Designing a minibinder against an MmcQ/YjbR family protein

The target is a bacterial protein from the MmcQ/YjbR family of DNA-binding proteins. The site is a mostly helical surface, where hydrophobic side chains lie among charged ones, together with a loop near the C-terminus. The binder is a helical protein of 73 residues. All structures and binding outcomes here are computed; none has been measured.

Target sequence: MTPNDVRKLALSLPEAEEQAHFDKPSFRVRGKIFATLWEKEKRAVLKLSLEEQEAFVKLQPEVFAVTPWGHQGWTSVELARVDRALLGKLLVEAWRRIAPKRVVAAWDAAHPRAPAK

Starting binder: QAVDEILEYLLRRASPRQRRFIRKATKYFKRNGPSKSTQARIILKLFRLLRAGREGNEEELEDLFKAMEKALQ

Here is the predicted structure of the unmutated complex.
Amino acid sequence: MTPNDVRKLALSLPEAEEQAHFDKPSFRVRGKIFATLWEKEKRAVLKLSLEEQEAFVKLQPEVFAVTPWGHQGWTSVELARVDRALLGKLLVEAWRRIAPKRVVAAWDAAHPRAPAK
Amino acid sequence: QAVDEILEYLLRRASPRQRRFIRKATKYFKRNGPSKSTQARIILKLFRLLRAGREGNEEELEDLFKAMEKALQ
């Protein structure tokens, strides 16, 4: 995946907006960040639950790494190595965690769980 | 194995109904030897299943159960 692929996916989510966070693009819902892009490094940083972060770092340490803010769930993802479908799902989960529950419920109703690909 | 540790962690936190799907995932992994990417996608679904159950979101639970049944065939 490329940084621009991540940007497109993030902005496809309801109420998602791009805003600068220091010198990096960030993606937010109502001011809350769910992802940032490190374009030069070709990495995305997503907020995962602490349990998800631990699991994915253990499962694929060549793809996932804890960041300095990792105690809050901020997890680095190597875009050249990550599975495209997995990253798409992780972006939705990060957004789901911070978006208003009514917005998430409406999105889920319009996007029934498709079979895993 | 990292995947075994993750599945055991999920089992300890799962409801009796959710444990059935975690055990299905364990059997699926042993039978099919899926790639790390496929394992990661299934593990993500298991995390979502646990969260939906914890939050009492019956609609999300029902959708995730259907998705898990198909994914683990």

The binder begins with helix 1 beside target E51, A55 and K58, helix 3 across target F56, L86, L90 and E93, and helix 4 next to target R113. Each variant is built on, and compared with, the parent sequence, meaning the best design so far. Edits always refer to the binder.

The first variant combines R13I and E60K. Binder R13 has no stable contact with the target, while E60 forms a salt bridge with target R113. What is the pair likely to do to binding?

Prediction: Likely diminish it. I13 makes no contact either. K60 pairs with target D108 but sits near the positive R96, and binder Y9 loses its hydrogen bond to target E51. Reversing a charge beside arginines is a plausible cause, though the two edits cannot be separated.

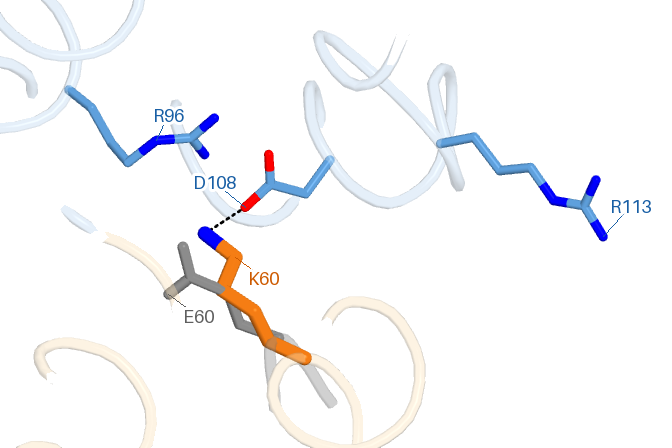
E60K with target R96, D108 and R113; in the close-ups, the old side chain is gray, the new one orange and target residues blue. Here and below, any dashes link polar atoms that lie close in one sampled model; the text counts only contacts that most of the models share.

Binder Q39, in helix 3, only grazes target L59. True or false: Q39I would cost the binder some of its predicted binding.

Prediction: True, and the loss is large. The variant cannot be placed on the target with confidence. Isoleucine might seem a natural partner for leucine, but glutamine may supply a reach or polarity that it lacks.

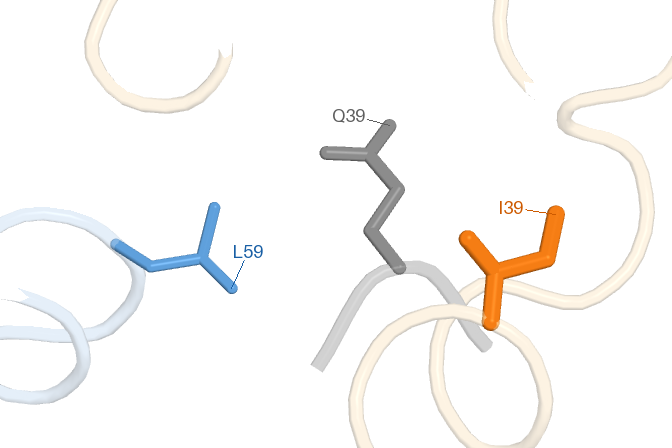
Q39I beside target L59, with the variant laid onto the parent's pose.

Binder K36, early in helix 3, rests against target L59 and Q60. How would you categorise K36V: affinity-enhancing, affinity-reducing or affinity-neutral?

Prediction: Strongly affinity-reducing. The binder adopts a different pose, with V36 against target K89, L90 and E93. The long lysine may help set the position of helix 3 in a way that a short, branched valine cannot.

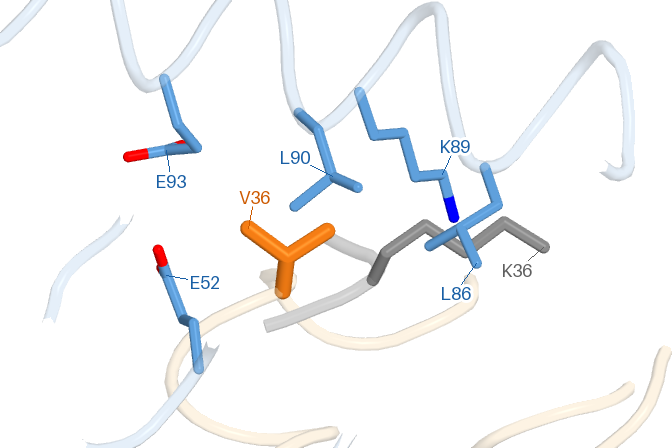
K36V with target E52, L86, K89, L90 and E93, with the old binder laid onto the new pose.

Binder D63, in helix 4, lies against target R113. Is the D63G variant a stronger or weaker binder than the parent sequence?

Prediction: Neither, about on par with it. G63 loses the contact, which suggests that the aspartate contributes little. The starting design remains the parent.

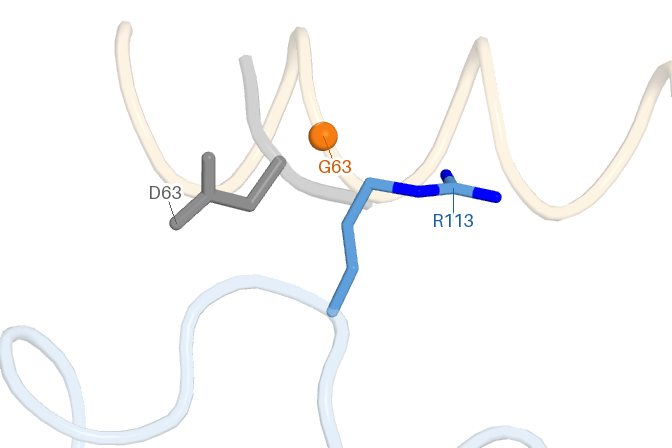
D63G beside target R113.

Binder R48, in helix 3, forms a salt bridge with target E93, touches R113 and is close to the like charges of both R96 and R113. Can you order R48Q without worrying about losing binding?

Prediction: Yes, binding should improve. Q48 sits against E93 and hydrogen-bonds to it, although binder R51 now comes near target R113. A neutral amide probably keeps a useful interaction while easing repulsion from the target's arginines. R48Q is carried forward into the parent sequence.

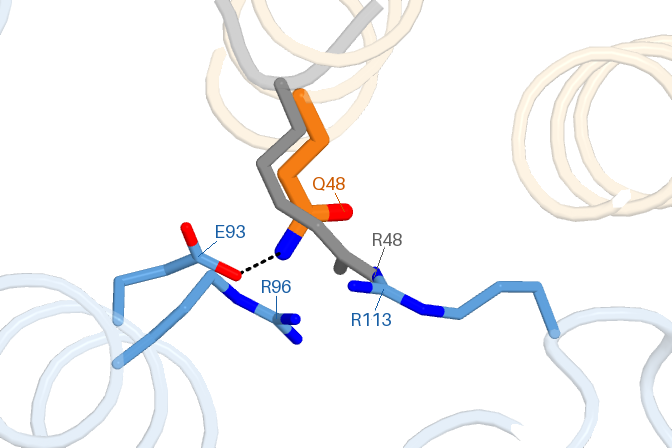
R48Q with target E93, R96 and R113.

Binder L64, in helix 4, leans on target R113. What is L64V likely to do to binding?

Prediction: Likely diminish it. V64 has no lasting contact with the target. Binder R41 also loses touch with target L86, and binder R51 is no longer near target R96. An arginine's stem offers a nonpolar surface, and valine is probably too short to reach it.

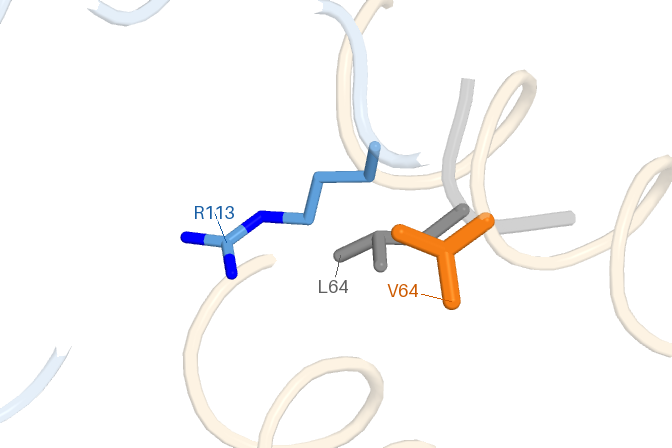
L64V beside target R113.

Next, K30R comes with R41M. Binder K30, in helix 2, makes no regular contact, while R41, in helix 3, touches target L86 and forms a salt bridge with D83. True or false: this pair would cost the binder some binding.

Prediction: False; binding is retained at about the same level. R30 makes no contact, and M41 settles against target A85, L86 and K89. Hydrophobic contact may make up for the lost salt bridge. With no clear gain, neither edit is kept.

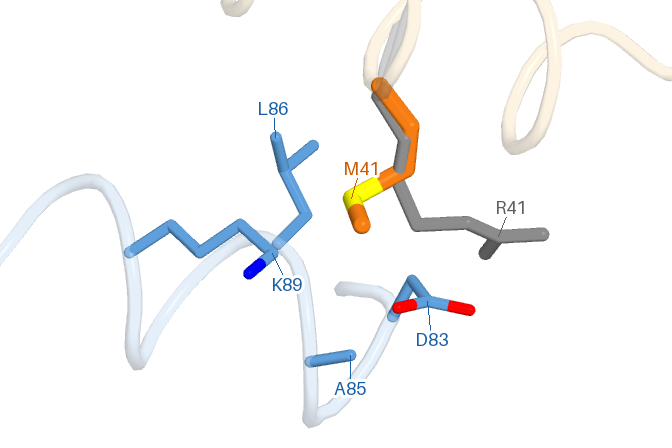
R41M with target D83, A85, L86 and K89.

Binder A40, in helix 3, nestles against target F56 and L86. Does A40I enhance affinity, reduce it or leave it unchanged?

Prediction: It sharply reduces affinity. No reliable bound arrangement emerges. Alanine probably lets the helix approach this hydrophobic surface closely, leaving too little room for isoleucine.

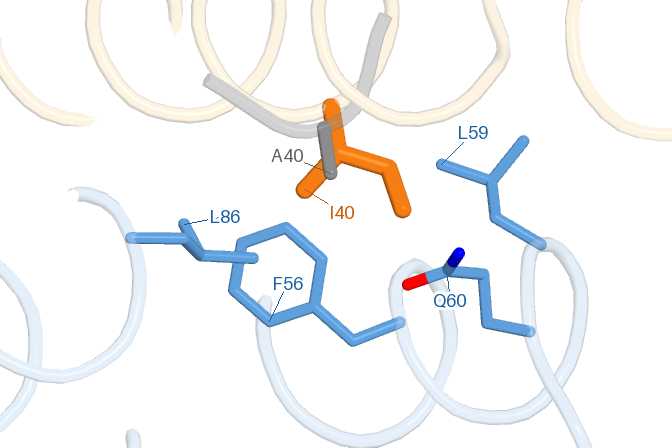
A40I with target F56, L59, Q60 and L86.

Binder K66, in helix 4, just brushes target A114. Is the K66R variant stronger or weaker than the parent sequence?

Prediction: Neither; the two are roughly level. R66 has no persistent contact, and exchanging one long, positive side chain for another at the fringe seems to matter little. The parent is unchanged.

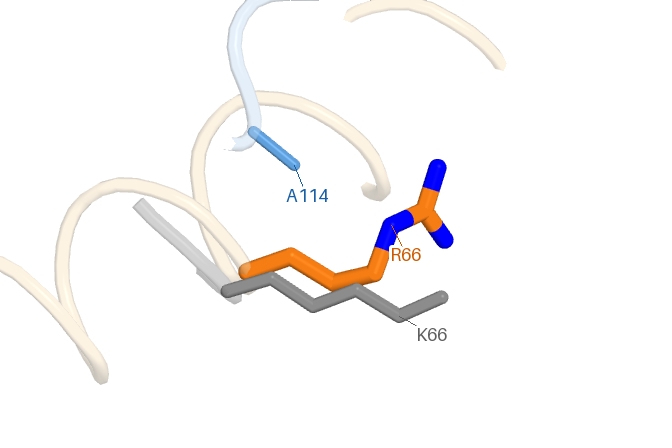
K66R beside target A114.

The next variant pairs S37E with M68L. Binder S37, in helix 3, touches target D83, while M68, in helix 4, has no stable target contact. Can you order this one without fear of losing binding?

Prediction: Yes, binding should improve. E37 still touches D83, and L68 stays off the target. Binder E60 gains a salt bridge with target R96 while moving near the like-charged E93, and binder R41 loses contact with target L86.

The new salt bridge may help, but a glutamate beside an aspartate is no obvious advantage. Both glutamate and leucine favor helices, so the benefit could lie within the binder. Neither edit can be credited alone, and both join R48Q in the parent sequence.

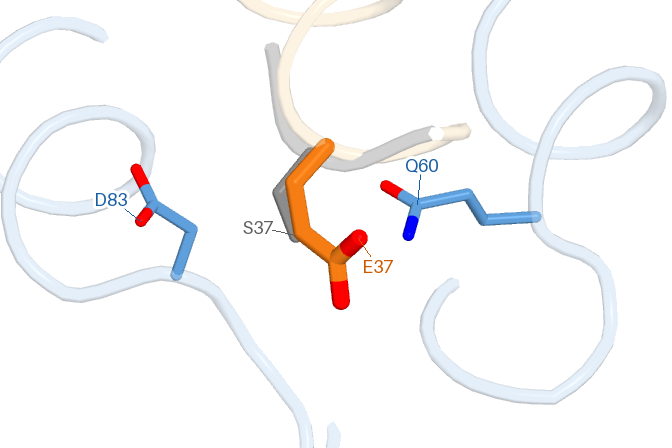
S37E with target Q60 and D83.

Now E5S comes with Q48N. Binder E5, in helix 1, forms a salt bridge with target K58, and Q48 hydrogen-bonds to target E93. What are these edits likely to do to binding?

Prediction: Likely diminish it greatly. The model finds no trustworthy placement for the binder. Serine gives up the charge facing K58, and asparagine may be too short to reach E93. Either change, or both, could be responsible.

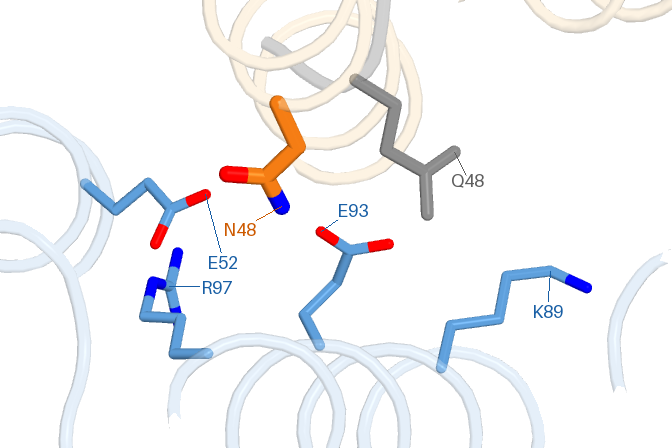
Q48N with target E52, K89, E93 and R97, with the variant laid onto the parent's pose.

Binder A2, at the start of helix 1, sits against target K58. True or false: A2Y would weaken predicted binding.

Prediction: True, some binding is lost. Y2 still touches K58, while binder E60 lies less closely against target R113. The large ring may shift how the binder sits.

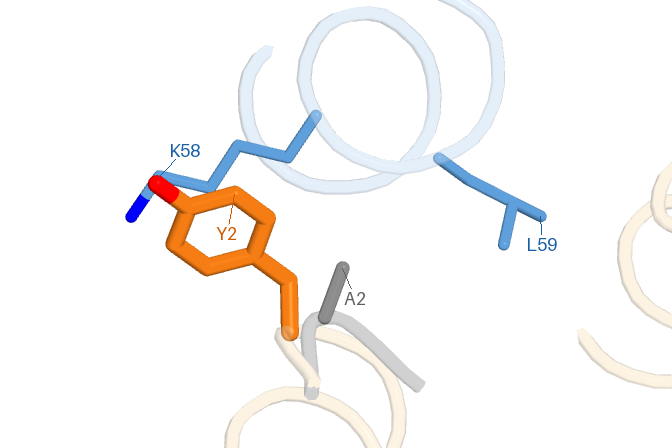
A2Y with target K58 and L59.

The parent still has A2 against target K58. How would you categorise A2L: affinity-enhancing, affinity-reducing or affinity-neutral?

Prediction: Affinity-reducing, by a wide margin. L2 also keeps the K58 contact. Both replacements suggest that a small residue suits this position, but the contacts do not explain why leucine fares worse than the larger tyrosine.

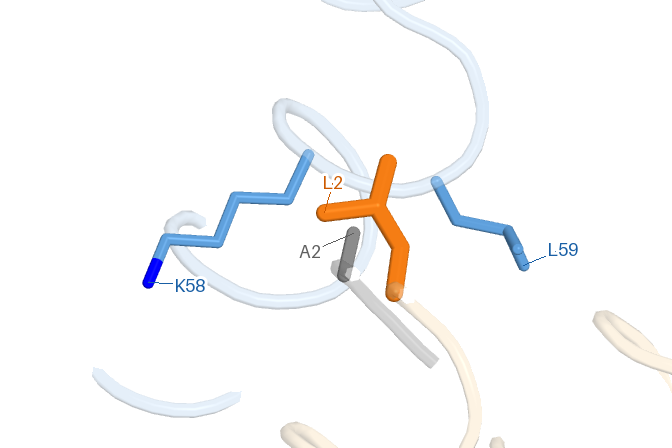
A2L with target K58 and L59.

Binder V3, in helix 1, makes only glancing contact with target L59. Is the V3A variant a stronger or weaker binder than the parent sequence?

Prediction: Stronger. A3 itself still only skims L59, but binder A2 and I6 now both rest on that leucine. The smaller, helix-favoring alanine probably lets helix 1 settle closer. V3A is carried forward.

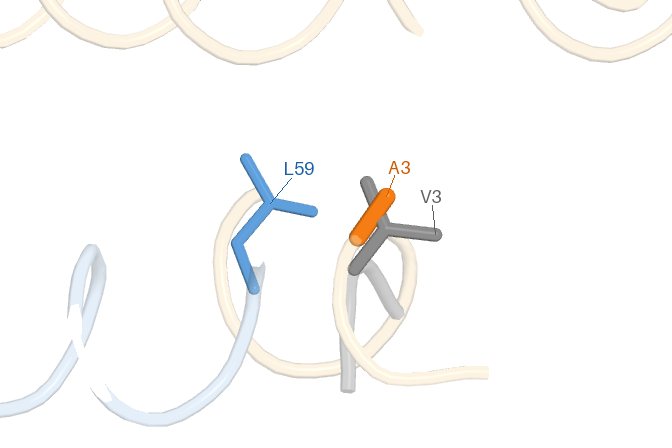
V3A beside target L59.

In this updated parent, binder Q39 sits firmly against target L59. Can you order Q39I on this background without worrying about losing binding?

Prediction: No, binding likely drops steeply. Again the variant has no dependable position on the target. The same result in two backgrounds points to a need at position 39 that isoleucine does not meet.

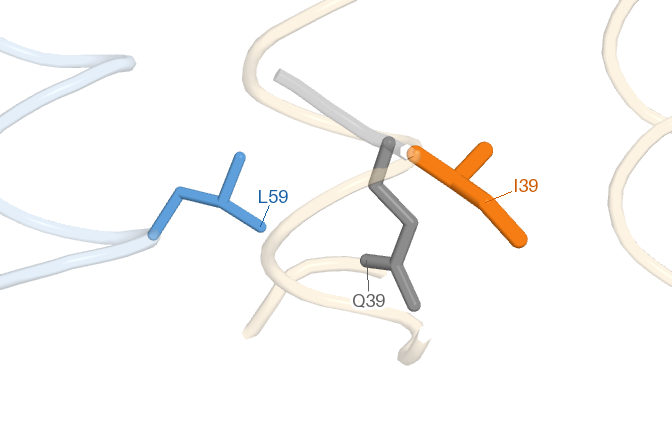
Q39I beside target L59, with the variant laid onto the updated parent's pose.

Binder K45, in helix 3, has no consistent contact with the target. What is K45A likely to do to binding?

Prediction: Likely nothing. A45 makes only faint contact with target A116, and the lysine appears dispensable. The edit is not kept.

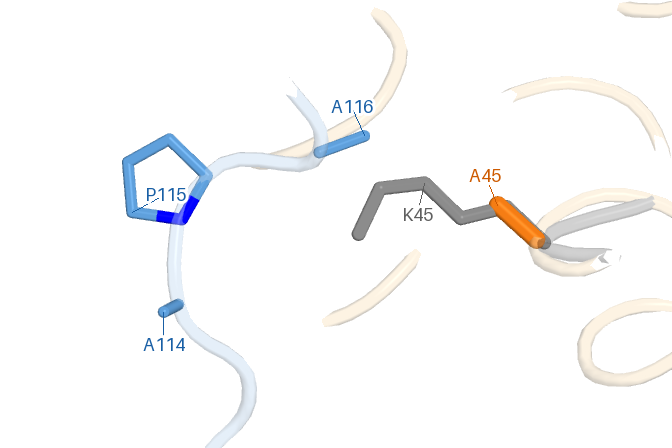
K45A with target A114, P115 and A116.

Binder Q39 still lies against target L59. True or false: Q39A would cost the binder some of its binding.

Prediction: True, much of it is lost. This variant also lacks a confident placement. Since small alanine fares as poorly as branched isoleucine, crowding alone is an unlikely explanation. Glutamine's length or its polar amide probably matters, though these variants cannot show which.

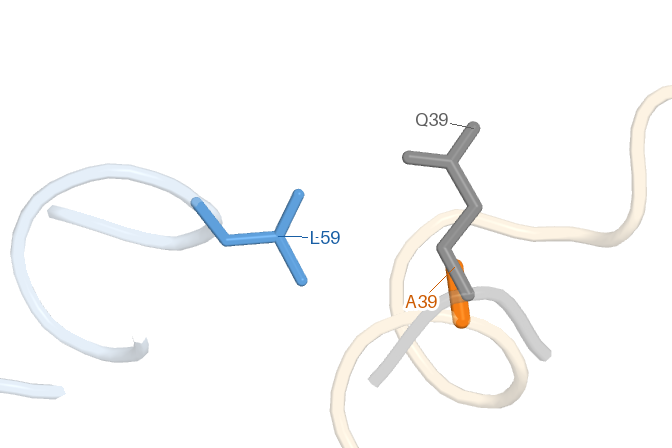
Q39A beside target L59, with the variant laid onto the parent's pose.

The best design overall carries V3A, S37E, R48Q and M68L. It is predicted to bind far better than the starting design, and its modelled interface is confident.

Final binder: QAADEILEYLLRRASPRQRRFIRKATKYFKRNGPSKETQARIILKLFQLLRAGREGNEEELEDLFKALEKALQ

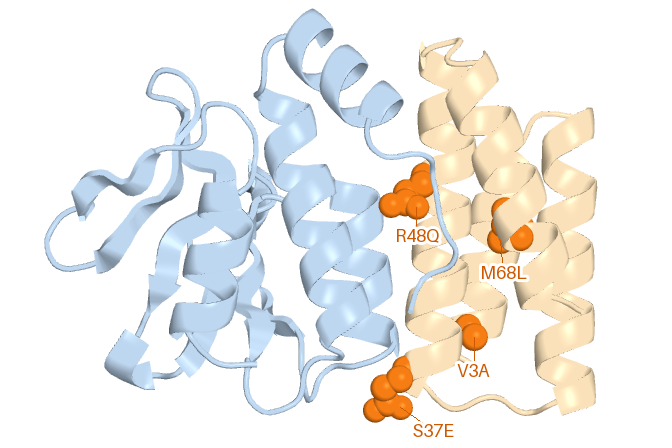
The whole final complex, with the target in pale blue, the binder in pale orange and side chains that differ from the start as orange spheres.

What, then, does this target want from a binder? The predictions favor a close fit of helix 3 over its hydrophobic patch: a small A40 against target F56 and L86, with L44 covering these and target K89 and L90. Binder F47 lies along target E51, E52 and A55, although neither it nor L44 is varied here. Beside target L59 and Q60, the predictions favor long, polar-tipped side chains, as in binder Q39 and K36. In helix 1, they favor alanines at positions 2 and 3, an arrangement in which A2 and I6 reach target L59 and E5 pairs with target K58.

At the charged end of the site, the favored design offers a neutral Q48 and a positive R51 to target E93, an acidic E60 to target R96 and R113, and a leucine at position 64 long enough to meet R113. The support for E5 and E60, like that for E37 and L68, comes from paired edits and is less certain. Binder positions 30, 41, 45, 63 and 66 tolerate the changes tried.

The predictions argue against bulk at binder positions 2 and 40, shorter nonpolar replacements at 36, 39 and 64, and a positive charge at 48, and probably at 60, where it would face the target's arginines.